Client: What is the target, and where is the site?

Consultant: It is a DUF1801 domain-containing protein from Flavobacteriaceae, possibly just one domain of it. The site is a largely helical surface with adjoining loops and a short stretch of strand.

Client: The binder is a nanobody, and both chains are numbered sequentially.

Target: MKTIDGYIDEASEVTIPIISHLRVLIHKASPEITENIKWNSPSFELDGKIICSIMAFKKHVNFMFSHGKQFRDNPNLLVNIGEKFNMKGIKQITKISDLPDDKILIKYIQEAVRFSKGY

Starting nanobody: DVQLVESGGGLVHPGGSLRLSCAASGRDSYFELMGWFRQAPGKDREFVAAIKTYRGTTYYADSVQGRFTISRDNDKNSVYLQMNSLKPEDTAVYYCAASYTLRGYNRVSGYKYWGRGTQVTVSS

Computed backbone of the complex, before any changes:
């Protein structure tokens, strides 16, 4: 049976701190979020809906939202995100500094939760 | 840049209690595992307790089981060790430790980051 704990144990040394950082902030943003493994990757879910997922590779991590509606409806959320971000998430994360500041990242996750609940 | 800062050590009579605190700071300080080790004079550093940051699962050395309680406060990025029913053999420098991985929770080699330690002395 696969778990996120098991996923982290098999992940590379480069990516483990990034996965751990994202996991902690996701739960801080919404304590109701539950963990799953889907398509061999961490899936963070609320009420049976995927909110976001983490895909770790040998040297980088992609952090993806299930859809970009919170960004399409709130384009000001995209300010100061950097070149690695698109409407679906943050790709090619090789170090913690590739992520937005913690408060900004928490806000993105909270908005994704809010949109999943229908506002 | 990661810092682990312990506090709460001191002198206490046998049977007494102390609460140790460890605050983690730095952008990279979101660990999967945090724990406490101790080193008595002339001895190797030994495992005391650990906690998984997300799941809250706790681990204890046999010598402290039932007397010590490890806990965490994610808002303050801190872990605590409540030490009750203290004995002279608990006298040691207590070190906070942290790891991004869950392997080796009870071994010094399982932890990458360490605090400077805080002295606990249990004496009549």
């Amino acid at each position: 049976m696969k778990t996120i704990d098991g996923y982290i144990d098999e992940a590379s040394e480069v990516t483990i701190p990034i996965i751990s950082h994202l996991r902690v902030l996701i739960h801080k943003a919404s304590p109701e979020i539950t963990e799953n493994i889907k398509w061999n990757s961490p899936s963070f879910e609320l009420d049976g809906k995927i909110i976001c997922s983490i895909m770790a590779f040998k040297k980088h991590v992609n952090f993806m939202f299930s859809h970009g509606k919170q960004f399409r409806d709130n384009p000001n959320l995209l300010v100061n995100i950097g070149e690695k971000f698109n409407m679906k998430g943050i790709k090619q994360i090789t170090k913690i500094s590739d992520l937005p500041d913690d408060k900004i990242l928490i806000k993105y996750i909270q908005e994704a939760v809010r949109f999943s609940k229908g506002y | 840049d990661v810092q682990l800062v312990e506090s709460g050590g001191g002198l206490v009579h046998p049977g007494g209690s102390l609460r140790l605190s460890c605050a983690a700071s730095g952008r990279d300080s979101y660990f999967e595992l945090m724990g406490w080790f101790r080193q008595a004079p002339g001895k190797d550093r030994e495992f005391v307790a650990a906690i998984k940051t997300y799941r809250g699962t706790t681990y204890y050395a046999d010598s402290v089981q039932g007397r010590f309680t490890i806990s965490r406060d994610n808002d303050k990025n801190s872990v605590y060790l409540q030490m009750n029913s203290l004995k002279p053999e608990d006298t040691a420098v207590y070190y906070c430790a942290a790891s991004y991985t869950l392997r080796g929770y009870n071994r010094v080699s399982g932890y990458k980051y360490w605090g400077r330690g805080t002295q606990v002395t249990v004496s009549s």

Consultant: Every structure and binding effect discussed here is inferred by computation, not observed.

Client: The first step mutates the binder's aspartate 28 to threonine, in CDR1. Does binding improve over the starting baseline?

Consultant: No, predicted binding is on a par. The mutation removes a negative charge, but neither version has a reliably modelled placement on the target, so there are no contacts to interpret.

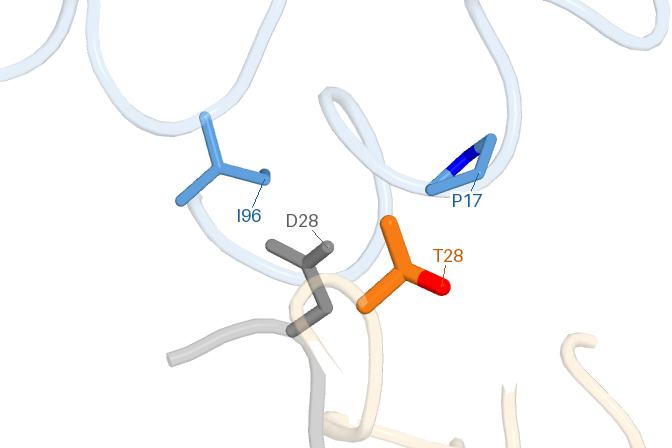
Aspartate 28 to threonine near target Pro17 and Ile96, with the old side chain gray, the new one orange and target residues blue. Only one of the repeated predictions is pictured each time, with dashes for its possible hydrogen bonds; a bond that most other predictions lack is treated as absent in the text.

Client: Does tyrosine 30 to arginine, also in CDR1, make the association less stable?

Consultant: Yes, it is predicted to be less stable. A flexible, charged chain replaces an aromatic ring, though with both placements uncertain, the cause stays open.

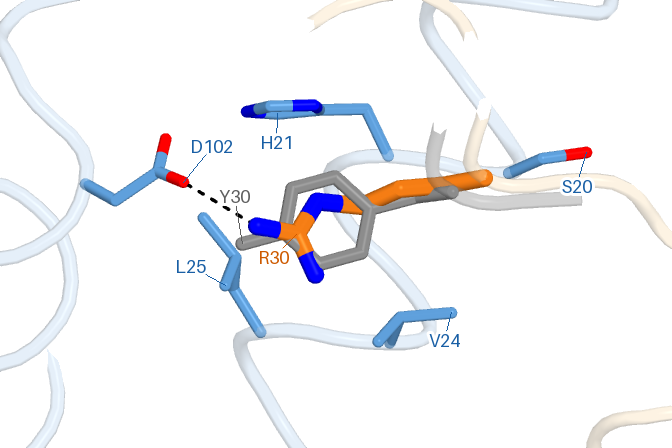
Tyrosine 30 to arginine, with target Ser20, His21, Val24, Leu25 and Asp102.

Client: Is tyrosine 100 to arginine, in CDR3, likely to gain or lose affinity?

Consultant: It is expected to lose affinity. This too exchanges a ring for a positive charge, with no dependable contacts to explain the decline.

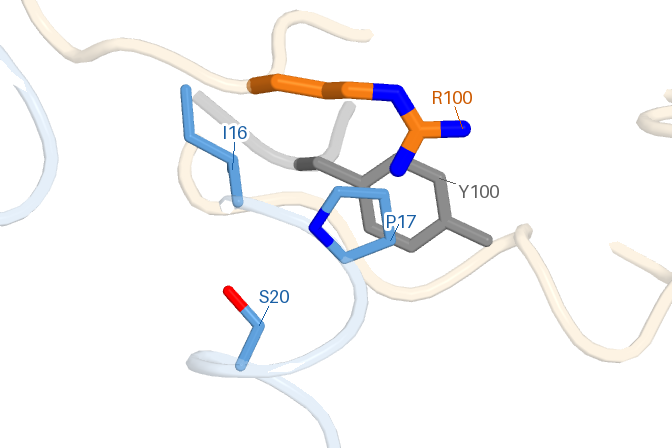
Tyrosine 100 to arginine, with target Ile16, Pro17 and Ser20.

Client: Will serine 29 to valine let the binder engage more strongly?

Consultant: No, less strongly, by prediction. Branched, nonpolar valine might alter CDR1's shape, but without a settled binding position that is conjecture.

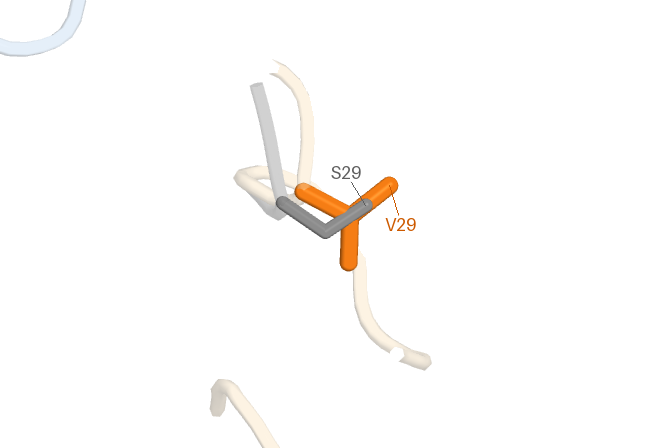
Serine 29 to valine, with no target residue near enough to draw.

Client: Compared with the baseline, does glutamate 32 to arginine improve binding?

Consultant: No, computed binding is much the same. Reversing this CDR1 charge leaves the nanobody's placement unresolved.

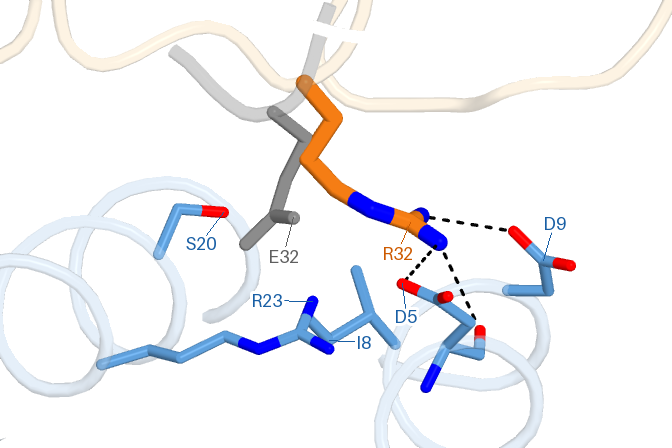
Glutamate 32 to arginine, with target Asp5, Ile8, Asp9, Ser20 and Arg23.

Client: Does arginine 27 to tyrosine, in CDR1, destabilize the association?

Consultant: Yes, the modelled association is less stable. A positive charge is lost, but neither structure is certain enough to identify its partner.

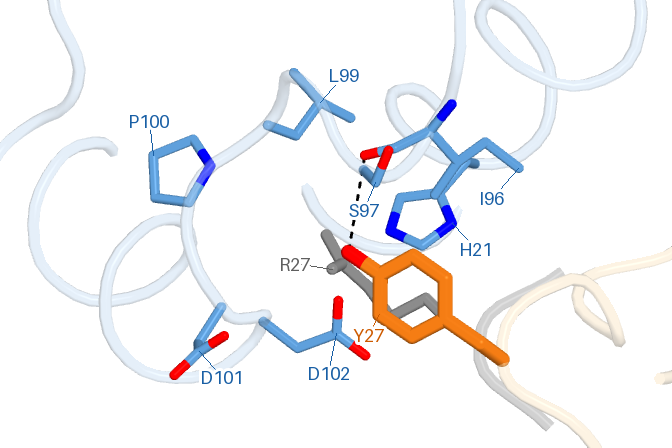
Arginine 27 to tyrosine, with target His21, Ile96, Leu99, Pro100 and Asp102.

Client: Assess tyrosine 100 to asparagine: a gain or a loss?

Consultant: Likely neither; predicted affinity holds. This small, neutral residue is tolerated where arginine is not, although the binding geometry remains unclear. The starting sequence is still the baseline.

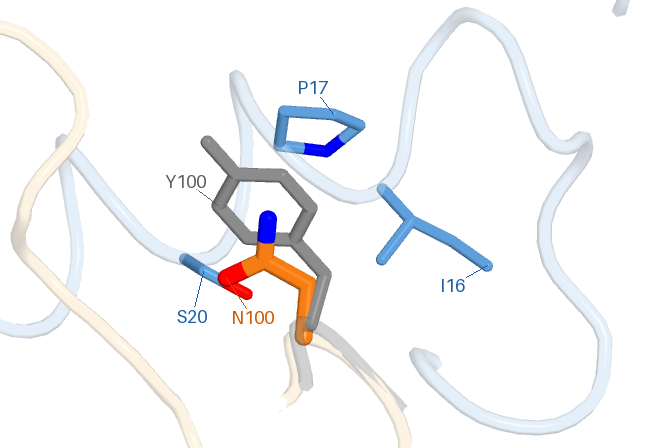
Tyrosine 100 to asparagine, with target Ile16, Pro17 and Ser20.

Client: Will threonine 101 to arginine, in CDR3, strengthen engagement?

Consultant: Yes, the binder is predicted to engage more strongly, and this becomes the baseline. With threonine there is no trustworthy placement; with arginine one emerges. Arg101 forms a salt bridge with target Glu13, hydrogen-bonds to the backbone of target Asp9 and Ala11, and rests against target Ile16. Its long stem and charged, hydrogen-donating tip plausibly anchor the loop.

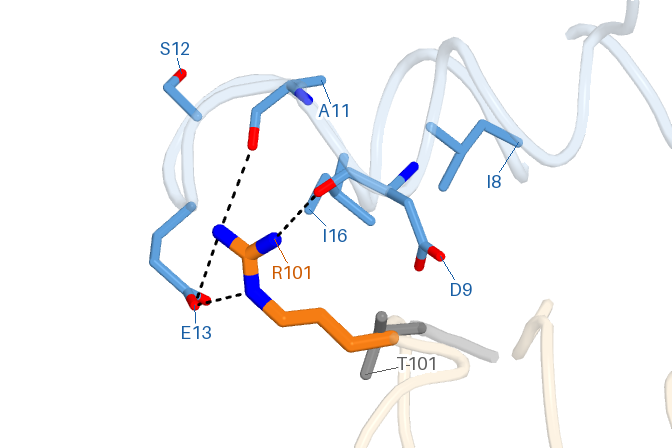
Threonine 101 to arginine, with target Ile8, Asp9, Ala11, Glu13 and Ile16.

Client: Against that baseline, does tyrosine 100 to phenylalanine improve binding?

Consultant: No, predicted binding is level, so tyrosine stays. Both rings lie against target Ile16 and Pro17. Phenylalanine also reaches target Ser20, and binder Arg27 picks up packing with target His21, without net benefit. The hydroxyl seems dispensable here.

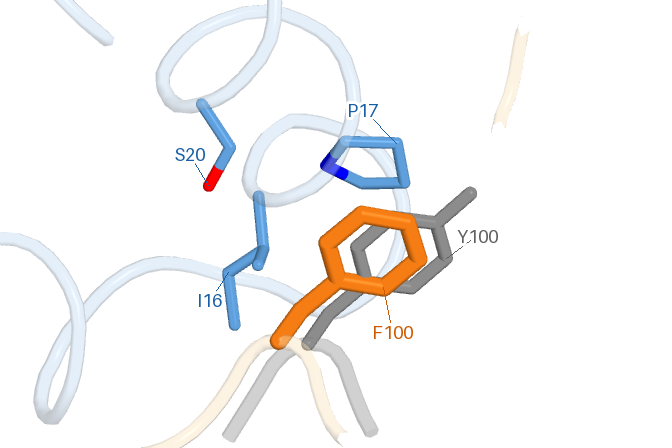
Tyrosine 100 to phenylalanine, with target Ile16, Pro17 and Ser20.

Client: Does tyrosine 30 to valine make the complex less stable?

Consultant: Yes, computed stability falls. Binder Tyr30 covers target His21, Val24 and Leu25 and hydrogen-bonds to target Asp102; with valine, the placement becomes uncertain again. Since arginine also fares worse here, the patch probably wants a broad ring with a polar tip.

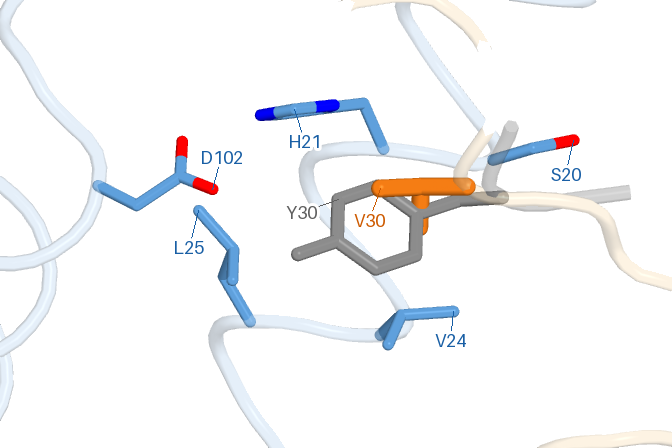
Tyrosine 30 to valine, with target Ser20, His21, Val24, Leu25 and Asp102.

Client: Would leucine 102 to phenylalanine, in the binder's CDR3, gain or lose affinity?

Consultant: It is predicted to gain, and it joins the baseline. Leucine packs against target Asp5, while its backbone hydrogen-bonds to target Asp9. Phenylalanine keeps both interactions and extends the packing to target Ile8 and Asp9. The wider ring likely covers this helix more fully.

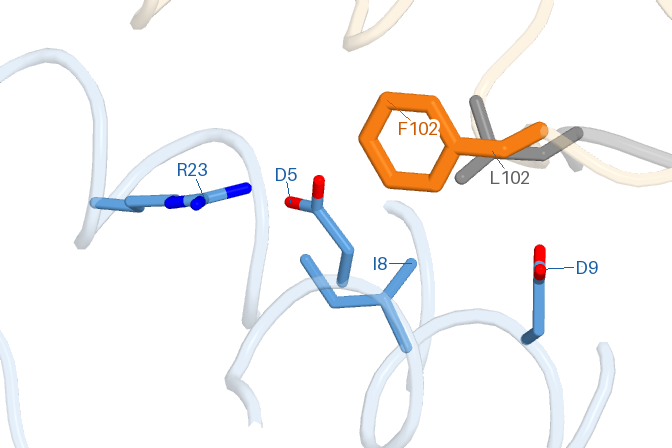
Leucine 102 to phenylalanine, with target Asp5, Ile8, Asp9 and Arg23.

Client: Will threonine 53 to tryptophan, in CDR2, give stronger engagement?

Consultant: Yes, far stronger in the predictions, so it is carried forward. Threonine makes no consistent contact, whereas tryptophan lies against target Val24 and His27. Its large ring appears to span a gap. Binder Arg55 also no longer sits close to target Arg23, which may ease repulsion.

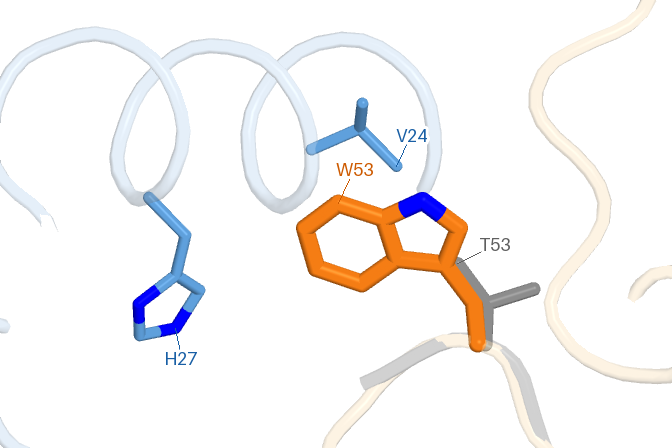
Threonine 53 to tryptophan, with target Val24 and His27.

Client: Does tyrosine 54 to phenylalanine, next door, improve on the baseline?

Consultant: No, predicted binding declines, and tyrosine is kept. Either ring packs against target Arg23, His27 and Glu35, and the mutant even adds contact between binder Arg27 and target His21. The contacts don't explain the loss, though a hydroxyl may suit these polar surroundings.

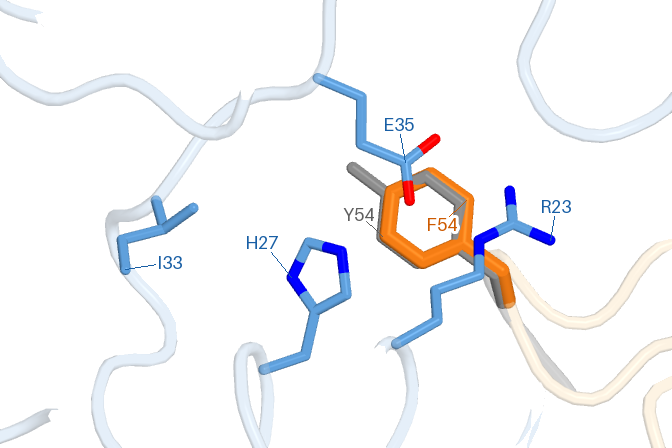
Tyrosine 54 to phenylalanine, with target Arg23, His27, Ile33 and Glu35.

Client: Does tryptophan 53 to isoleucine make the association less stable?

Consultant: Yes, it is modelled as far less stable, so tryptophan stays. Isoleucine loses the packing on target Val24 and His27. Elsewhere, binder Phe102 leaves target Ile8, and binder Arg27 and Arg103 lose hydrogen bonds involving the target's Leu99 and Asp9, respectively. Binder Arg55 gains a salt bridge with target Asp5 but again approaches target Arg23, and a new hydrogen bond from binder Tyr54 to target His27 does not compensate. Like threonine, isoleucine is probably too short; being nonpolar is not enough.

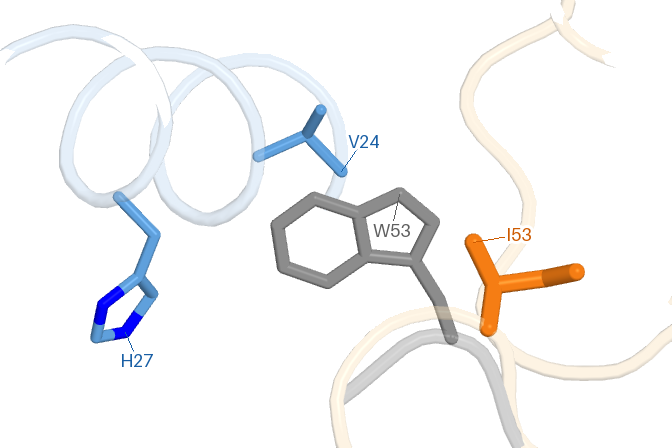
Tryptophan 53 to isoleucine, with target Val24 and His27.

Client: Assess glutamate 32 to glycine: is affinity likely to rise or fall?

Consultant: It is expected to rise, making this the baseline. Binder Glu32 packs against target Ile8 and Ser20, hydrogen-bonds to that serine and forms a salt bridge with target Arg23, but it also sits near the like-charged target Asp5. Glycine merely grazes Ser20, to which binder Tyr30 now makes a backbone hydrogen bond. Binder Arg27 loses its bond to target Leu99, and binder Tyr54 its contact with target Arg23.

Relief from repulsion or crowding may outweigh those losses. Arginine here brings no gain, which would fit a need for space, although that step involves an uncertain placement.

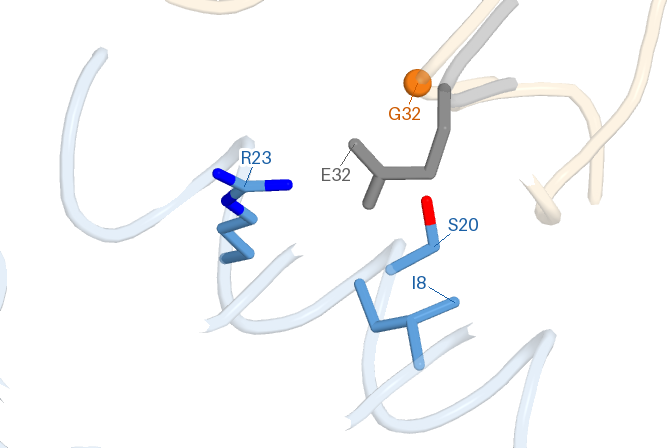
Glutamate 32 to glycine, with target Ile8, Ser20 and Arg23.

Client: Will arginine 27 to lysine let the binder engage more strongly?

Consultant: No, about as strongly by prediction, so arginine remains. Lysine keeps the packing on target Ile96 but loses the hydrogen bonds to target His21 and Pro100 and the salt bridge with target Asp102. Binder Arg101 also loses a bond to target Ile8's backbone, while a new salt bridge between binder Lys112 and target Glu13 may compensate. As tyrosine fares worse here, a flexible, positive side chain may matter more than its exact bonds.

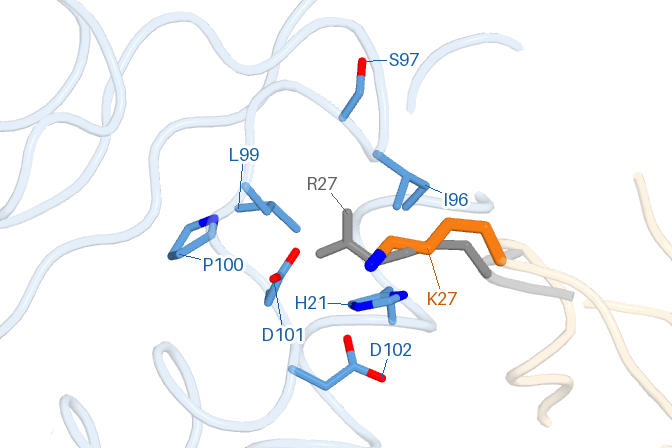
Arginine 27 to lysine, with target His21, Ile96, Leu99, Pro100 and Asp102.

Client: Which design is best overall?

Consultant: The one combining threonine 101 to arginine, leucine 102 to phenylalanine, threonine 53 to tryptophan and glutamate 32 to glycine. It is predicted to bind far better than the start, with a confidently modelled interface.

Final nanobody: DVQLVESGGGLVHPGGSLRLSCAASGRDSYFGLMGWFRQAPGKDREFVAAIKWYRGTTYYADSVQGRFTISRDNDKNSVYLQMNSLKPEDTAVYYCAASYRFRGYNRVSGYKYWGRGTQVTVSS

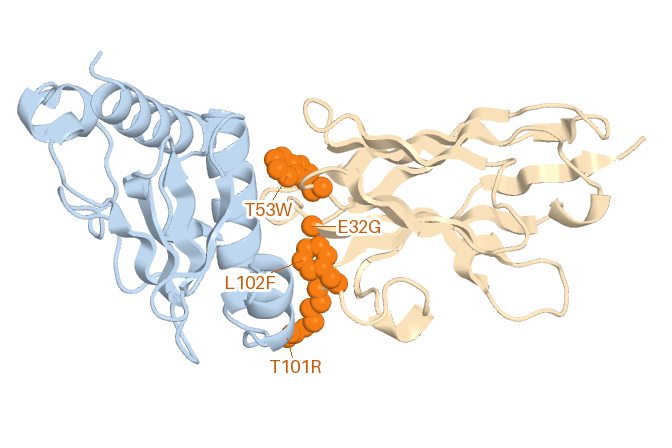
The whole final complex, with the target pale blue, the binder pale orange and side chains that differ from the start as orange spheres.

Client: What does this target want from a binder?

Consultant: The predictions favor aromatic rings along its helical face: the binder's Trp53 against target Val24, His27 and Lys28, Tyr30 over target His21, Val24 and Leu25, and Phe102 beside target Ile8. Binder position 54 prefers tyrosine, while position 100 accepts tyrosine or phenylalanine.

They also favor positive side chains facing the target's acids, notably binder Arg101 at target Glu13, with arginine or lysine acceptable at binder position 27. Binder Lys52 and Arg103 pair with target Asp5 and Glu10, though neither is varied in these steps. Binder position 32 does best as glycine.

On the binder, they argue against short, branched residues at 30 or 53, arginine at 30 or 100, tyrosine at 27, valine at 29, and losing the hydroxyl at 54.